The surface this binder covered was a stretch of loops near the N-terminus of a bacterial gamma carbonic anhydrase family protein, bordered by a helix from the far end of the chain. It offered a mixture of nonpolar side chains, charged groups and exposed backbone. Every structure and binding outcome described here came from computation rather than experiment.

The target sequence was: MKLETGNNGSIIAYKGIYPKIHPSVFLCEGVRIIGDVEIGEDSSIWYNTVIRGDVNYIRIGKRVNVQDMTMIHVTHDTCPTILEDNVSIGHLAAIHGCTLKKGCLIGIGAKVLDGAVVGEECLVAAGAVVRENFTVPPRVLIAGVPGKIIRDLTPEEIKRVTDTTTNYMKYVSEYRKGLEDAAKM

The starting design, a helical minibinder of 67 residues, was: SSLYDEWSKETQDKFIRRVTEIGAEEQKKFGGYAWNLVAAEAMKVIEKAKSAEEAKKAVEEFLDSLQ

Computed backbone of the complex, before any changes:
């Protein structure tokens, strides 16, 4: 790892590999993005989140929000991390070596572990632990420790999942306006 | 922006690499929200252009100015 110290860097090369970040991506203060990480358009990374693609790669799609103090990491050789488009990651989540399919919502404080695949438009309840190598079918609720499939999501829950990404894009617009105003001072 | 989408994939990829590296250096140097400001200005430069070729030239000039 070539981590520079004693500076304000938030985007950090590892072994000569820089992240590739679409310029529409919004990065809050305190974030750390290291190494082999790609982040697609209109995604947002919120305060103090760490995304460390050092020993394997991380691929983050479009319109993803990774909320405050989340950790995203990988396992050497075996488990990269992939977040497909429109995924929402709640505050204080641990996302490690797994695949999150399009449009799913990971609840506050949830943990998703190596080799897990969370299906499209799923809701992982707050504090749940999705165990290693668990493949979750689409549009279900996962809850508990260890996480279990509880039921299919209702239409209202699916709407909440999809609305979260839209809401975060609106919040980003508000934050960008505030930063532009501050920069003029 | 729509002009960004008119670029070839190769042009898009080169731009992403360049804006990320320059933005990272700005963030290292100045801290705070320097990435967001550099990235937002790059997108504004692209959006204000009148053609895809003009957008490419204008954003390259902007990024050059930061080195």
């Amino acid at each position: 790892m070539k981590l520079e110290t004693g500076n304000n860097g938030s985007i950090i090369a590892y072994k000569g590999i820089y992240p590739k970040i679409h310029p529409s991506v919004f990065l809050c203060e305190g974030v750390r993005i290291i190494g082999d990480v790609e982040i697609g358009e209109d995604s947002s990374i919120w305060y103090n989140t760490v995304i460390r693609g050092d020993v394997n790669y991380i691929r983050i799609g479009k319109r993803v929000n990774v909320q405050d103090m989340t950790m995203i990491h990988v396992t050497h050789d075996t488990c990269p991390t992939i977040l497909e488009d429109n995924v929402s990651i709640g505050h204080l989540a641990a996302i490690h070596g797994c695949t999150l399919k399009k449009g799913c919502l990971i609840g506050i404080g949830a943990k998703v572990l190596d080799g897990a695949v969370v299906g499209e438009e799923c809701l992982v309840a707050a504090g749940a632990v999705v165990r290693e190598n668990f493949t979750v079918p689409p549009r279900v609720l996962i809850a508990g420790v260890p996480g279990k499939i509880i039921r299919d999501l209702t239409p209202e829950e699916i709407k909440r999942v999809t609305d979260t990404t839209t809401n975060y894009m609106k919040y980003v617009s508000e934050y960008r306006k505030g930063l532009e105003d501050a920069a003029k001072m | 922006s729509s002009l960004y989408d008119e670029w070839s994939k190769e042009t898009q990829d080169k731009f992403i690499r360049r804006v990320t590296e320059i933005g990272a250096e700005e963030q290292k140097k100045f801290g705070g929200y320097a990435w967001n400001l550099v990235a937002a200005e790059a997108m504004k430069v692209i959006e204000k252009a009148k053609s895809a070729e003009e957008a490419k030239k204008a954003v390259e000039e902007f990024l050059d100015s930061l080195q």

The binder made most of its contacts through its second and third helices. Each candidate was built on the incumbent, the best design up to that point.

The first candidate changed Y to N at position 4, in the first helix, and Q to H at position 27, in the second. The tyrosine had rested against target H22 and the glutamine against target S10. In this variant, predicted recognition of the target was far poorer than in the incumbent. No reliable bound arrangement emerged, and the effects of the two edits could not be separated.

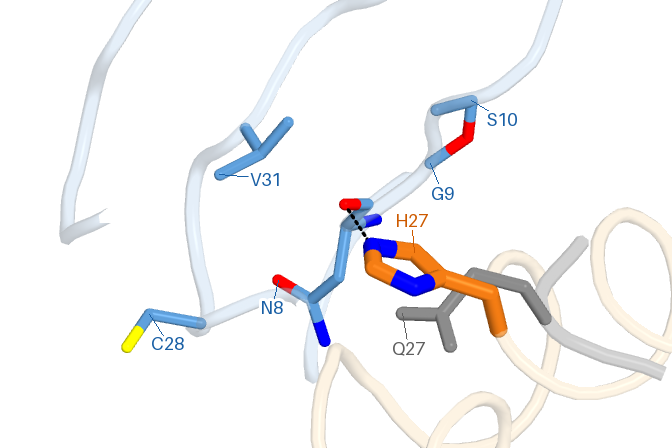
Q to H at position 27 near target N8, G9 and S10, with the old side chain gray, the new one orange and target residues blue. The close-ups each come from a single predicted structure, whose polar contacts are dashed; a bond that most other predictions lack is treated as absent in the text.

The next combined Q to R at position 27, beside target S10, with W to Y at position 35, in the third helix. The tryptophan had lain against target I11, I21, P23 and L27 and hydrogen-bonded to the backbone of V25. The pair was classed as strongly affinity-reducing in the prediction, and its placement was uncertain. Losing the broad indole ring was a plausible cause, though the arginine may have contributed.

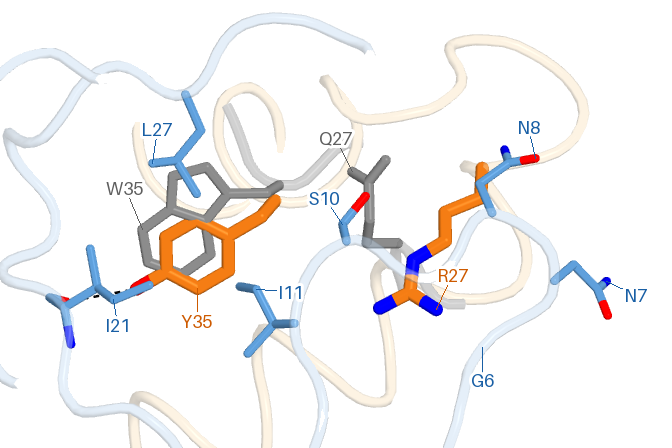
W to Y at position 35 and Q to R at position 27, with target S10, I11, I21 and L27.

Y to V at position 33 replaced a third-helix ring that touched target F26, E29 and L179 and hydrogen-bonded to Y47. The computed effect on binding was detrimental. Valine only grazed target E29, and binder R17 and T20 lost their packing against target K20 and I21, respectively. The short side chain probably could not span the same patch.

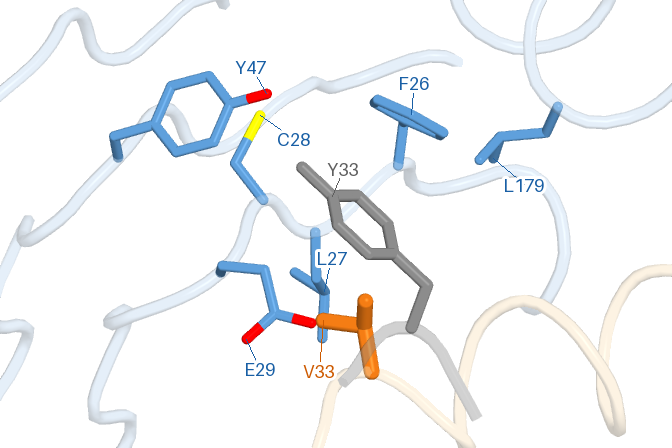
Y to V at position 33, with target F26, E29, Y47 and L179.

N to Y at position 36 altered a third-helix residue that sat against target F26 and hydrogen-bonded to the backbone of L27. With this edit, modelled binding came out much weaker than for the incumbent. There was no dependable pose, but a bulky ring seemed ill suited to replace a small amide so near the target backbone.

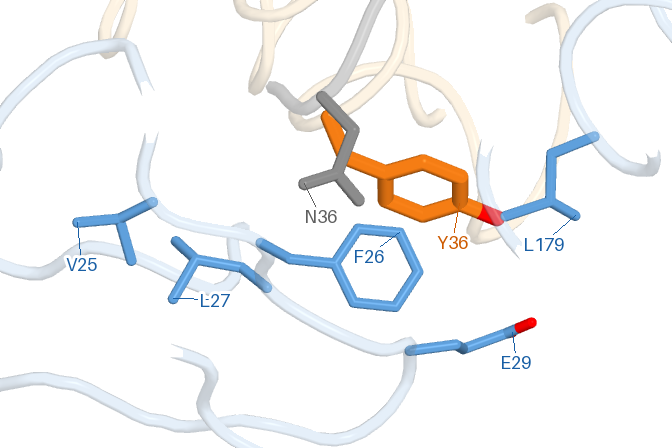
N to Y at position 36, with target V25, F26 and L27.

N to S at position 36 put a smaller polar group at that same contact with target F26 and L27. Introducing it sharply lowered predicted affinity and left the binding mode unresolved. Bulk alone therefore seemed an insufficient explanation here, since serine may have been too short to reach the backbone.

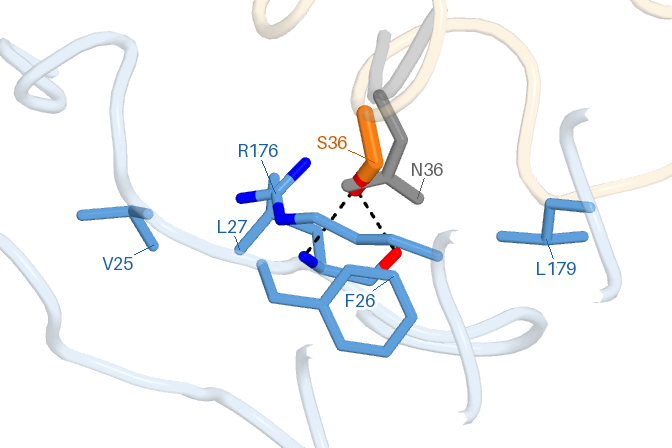
N to S at position 36, with target F26, L27 and R176.

A to F at position 24 came with A to Y at position 40. The former alanine, in the second helix, nestled against target I11 and Y18, while the latter, in the third, just brushed target R176. Predicted recognition was poorer than in the incumbent. The complex could not be placed with confidence, and crowding by either ring was possible.

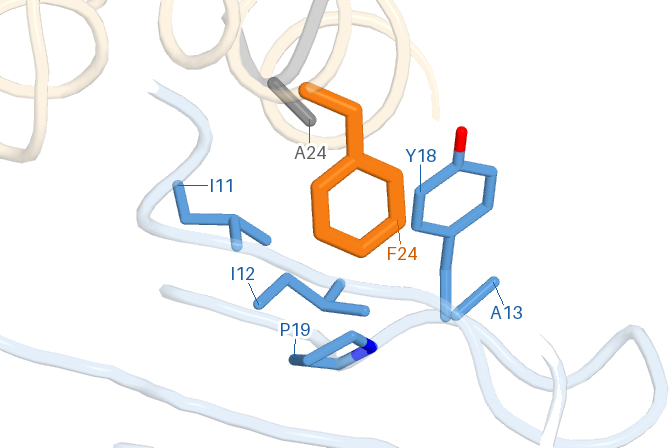
A to F at position 24, laid onto the earlier design's pose, with target I11, Y18 and P19.

Another candidate paired R to M at position 17 with M to V at position 43. The second-helix arginine had leaned on target K20 despite their shared positive charge, and the third-helix methionine on target P23. The prediction classed the pair as strongly affinity-reducing. No trustworthy structure resulted, but lost packing at either site may have outweighed any relief of repulsion.

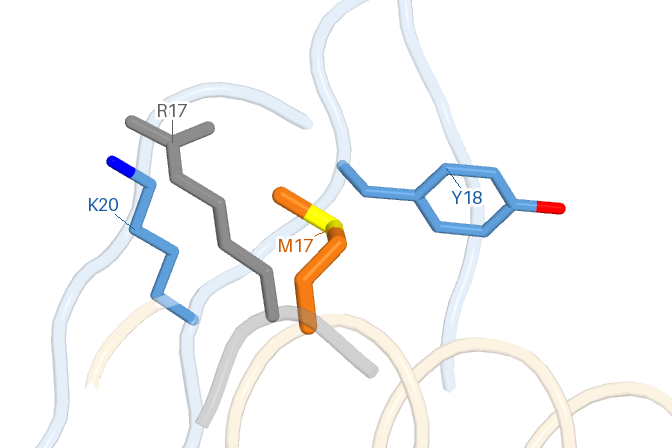
R to M at position 17, with target Y18 and K20.

K to R at position 28 was tried with K to E at position 48. The first lysine, in the second helix, skimmed target N7, N8 and G9, while the other, in the third, had no persistent target contact. The computed effect on binding was favorable, and both edits were carried forward. Binder R28 settled against target G9, and binder Q27 gained a contact with G9 and hydrogen bonds to the side chain and backbone of target S10. Binder R17 and Y33 lost packing against target K20 and E29, respectively, and binder E25 lost its hydrogen bond to target Y18. A firmer hold on the loop may have outweighed those losses, although the charge reversal at position 48 could also have mattered.

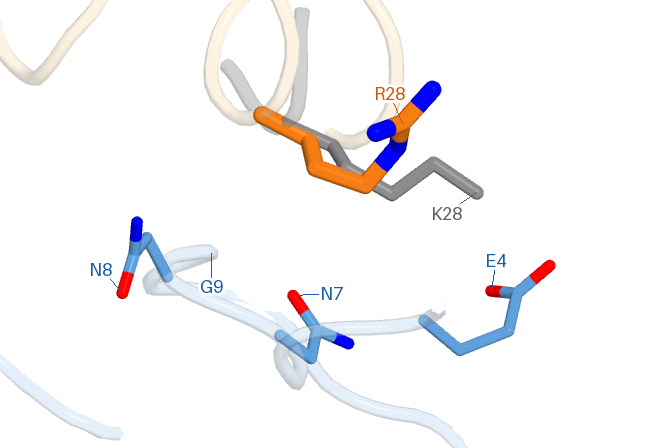
K to R at position 28, with target N7, N8 and G9.

On this new incumbent, A to L at position 24 enlarged the side chain facing target I11 and Y18. Modelled binding came out far weaker, with no convincing docked structure. Together with the earlier phenylalanine candidate, this suggested room for little more than a methyl group.

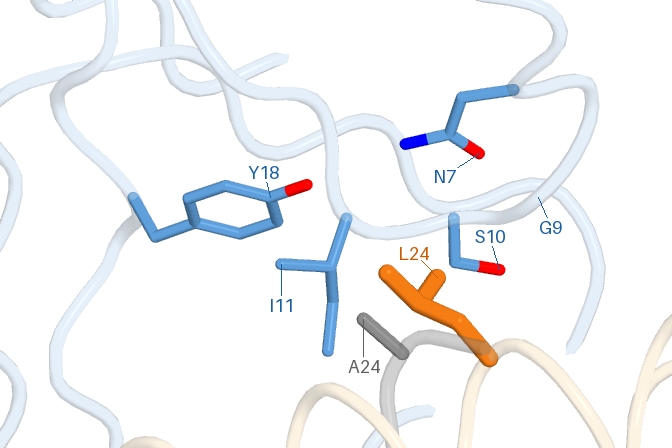
A to L at position 24, with target S10, I11 and Y18.

I to Y at position 16 changed a second-helix residue lying along target K20, I21 and H22. Introducing the tyrosine greatly lowered expected affinity. Its contacts could not be established, but a long, flat ring probably fitted poorly where a compact branched chain had sat.

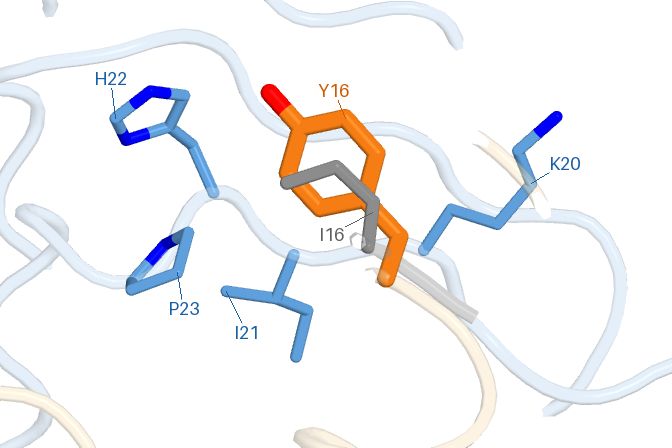
I to Y at position 16, with target K20, I21, H22 and P23.

N to K at position 36 again replaced the amide that met target F26 and the backbone of L27. Predicted recognition was far poorer than in the incumbent, and the pose was indeterminate. Aromatic, small and long charged replacements had now all fared badly, which pointed to a need for asparagine's particular reach and hydrogen-bonding geometry.

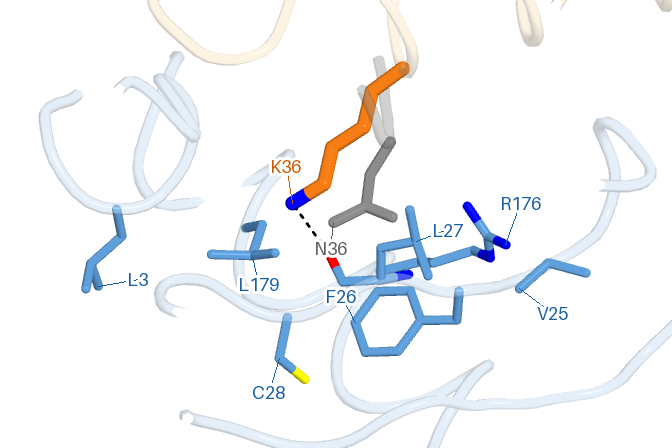
N to K at position 36, with target F26, L27 and R176.

F to S at position 15, in the second helix, was combined with L to F at position 37, in the third. The original residues had touched target P23 and L179, respectively. This candidate was classed as strongly affinity-reducing in the computation and gave no credible pose. Either stripping nonpolar cover from the proline or crowding the target helix could have been responsible.

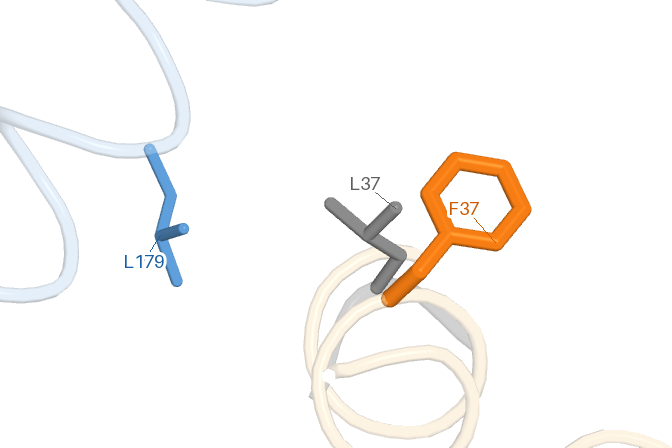
L to F at position 37, with target L179.

E to V at position 21 removed a charge from the second helix where it rested on target Y18. The predicted effect on binding was favorable, and the edit joined the incumbent. Valine kept that contact, binder Y33 regained its packing against target E29, and binder R17 came near the like charge of target K20. A nonpolar side chain probably suited the tyrosine ring better than a carboxylate had.

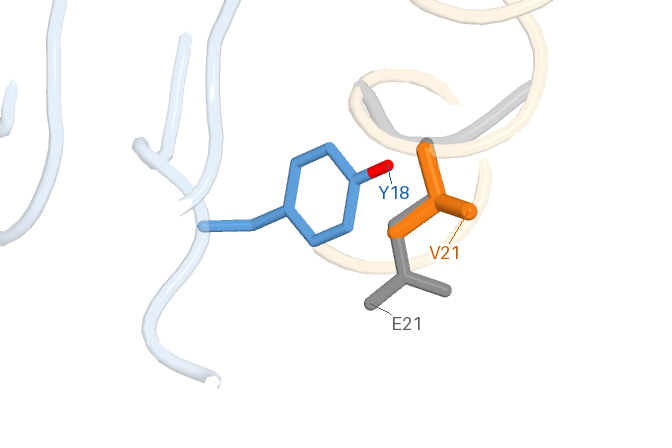
E to V at position 21, with target Y18.

W to Q at position 35 replaced, on its own, the indole that contacted target I11, I21, P23, L27 and the backbone of V25. Computed binding came out far weaker than for the incumbent. Glutamine made only glancing contact with target S10, I11 and L27, and the backbone hydrogen bond was gone. Binder N36 gained packing against target L27, apparently too little to make up for the missing ring.

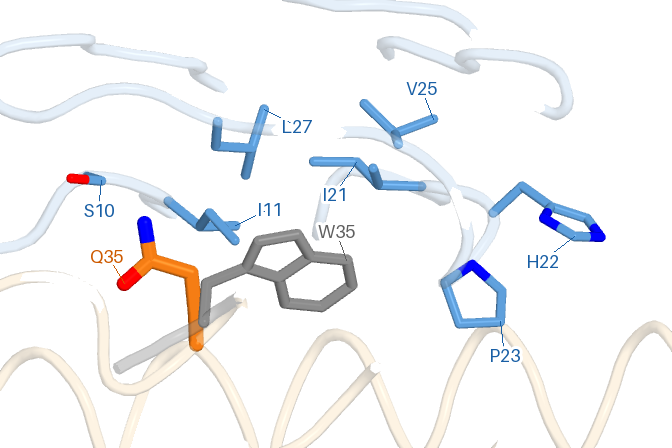
W to Q at position 35, with target I11, I21, P23, V25 and L27.

R to K at position 17 exchanged one basic residue for another against target K20. Introducing it kept predicted affinity about the same, and the incumbent retained its arginine. Lysine preserved both the packing and the nearness of like charges, which probably explained the small difference.

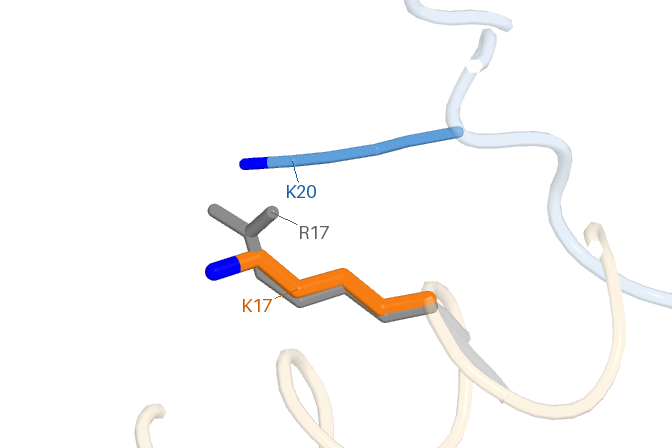
R to K at position 17, with target K20.

A to G at position 39 removed a third-helix methyl group that touched target P23. In this variant, predicted recognition was improved over the incumbent, and the edit was kept. Glycine scarcely reached the proline, so the contacts did not explain the gain. Glycine usually destabilizes helices, but here it may have let neighboring side chains settle closer.

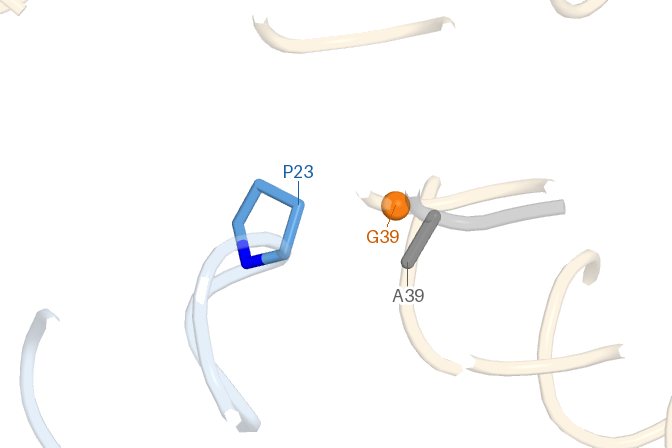
A to G at position 39, with target P23.

That candidate was the best overall, with a confidently modelled interface and predicted binding far better than the start. It carried E to V at position 21, K to R at position 28, A to G at position 39 and K to E at position 48.

Its sequence was: SSLYDEWSKETQDKFIRRVTVIGAEEQRKFGGYAWNLVGAEAMKVIEEAKSAEEAKKAVEEFLDSLQ

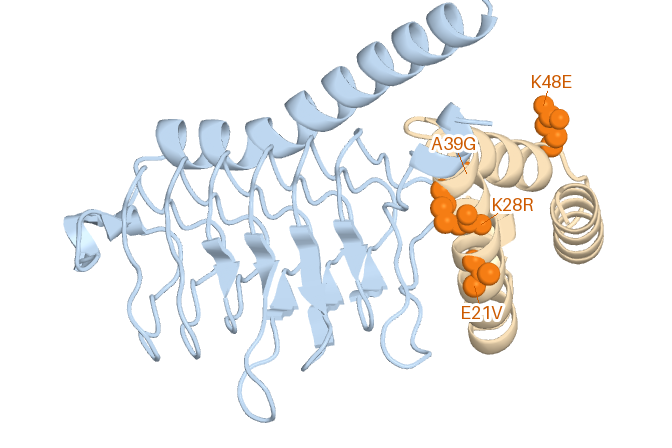
The whole final complex, with the target pale blue, the binder pale orange and side chains that differ from the start as orange spheres.

What the predictions favored against this target was close nonpolar packing combined with hydrogen bonds to exposed loop backbone. Single edits gave the clearest support to binder W35, a large aromatic spanning target I11, I21, P23 and L27; to binder N36, an amide reaching the backbone of target L27; and to binder I16, a compact aliphatic beside target K20 and H22. Tyrosine was also preferred to valine at position 33. In the final model, binder F15, V19 and M43 surrounded target P23, binder T20 bonded to the backbone of target I21, and binder D13 formed a salt bridge with target K20, though none of these was tested alone.

Around that core, the predictions favored small residues at binder positions 24 and 39, and valine over glutamate at position 21. They also favored binder R28 and E48 as a pair, with binder Q27 hydrogen-bonding to target S10. The changes to avoid were bulk at position 24, tyrosine at position 16, loss of the rings at positions 33 and 35, and replacement of the asparagine at position 36, whether by something larger or smaller.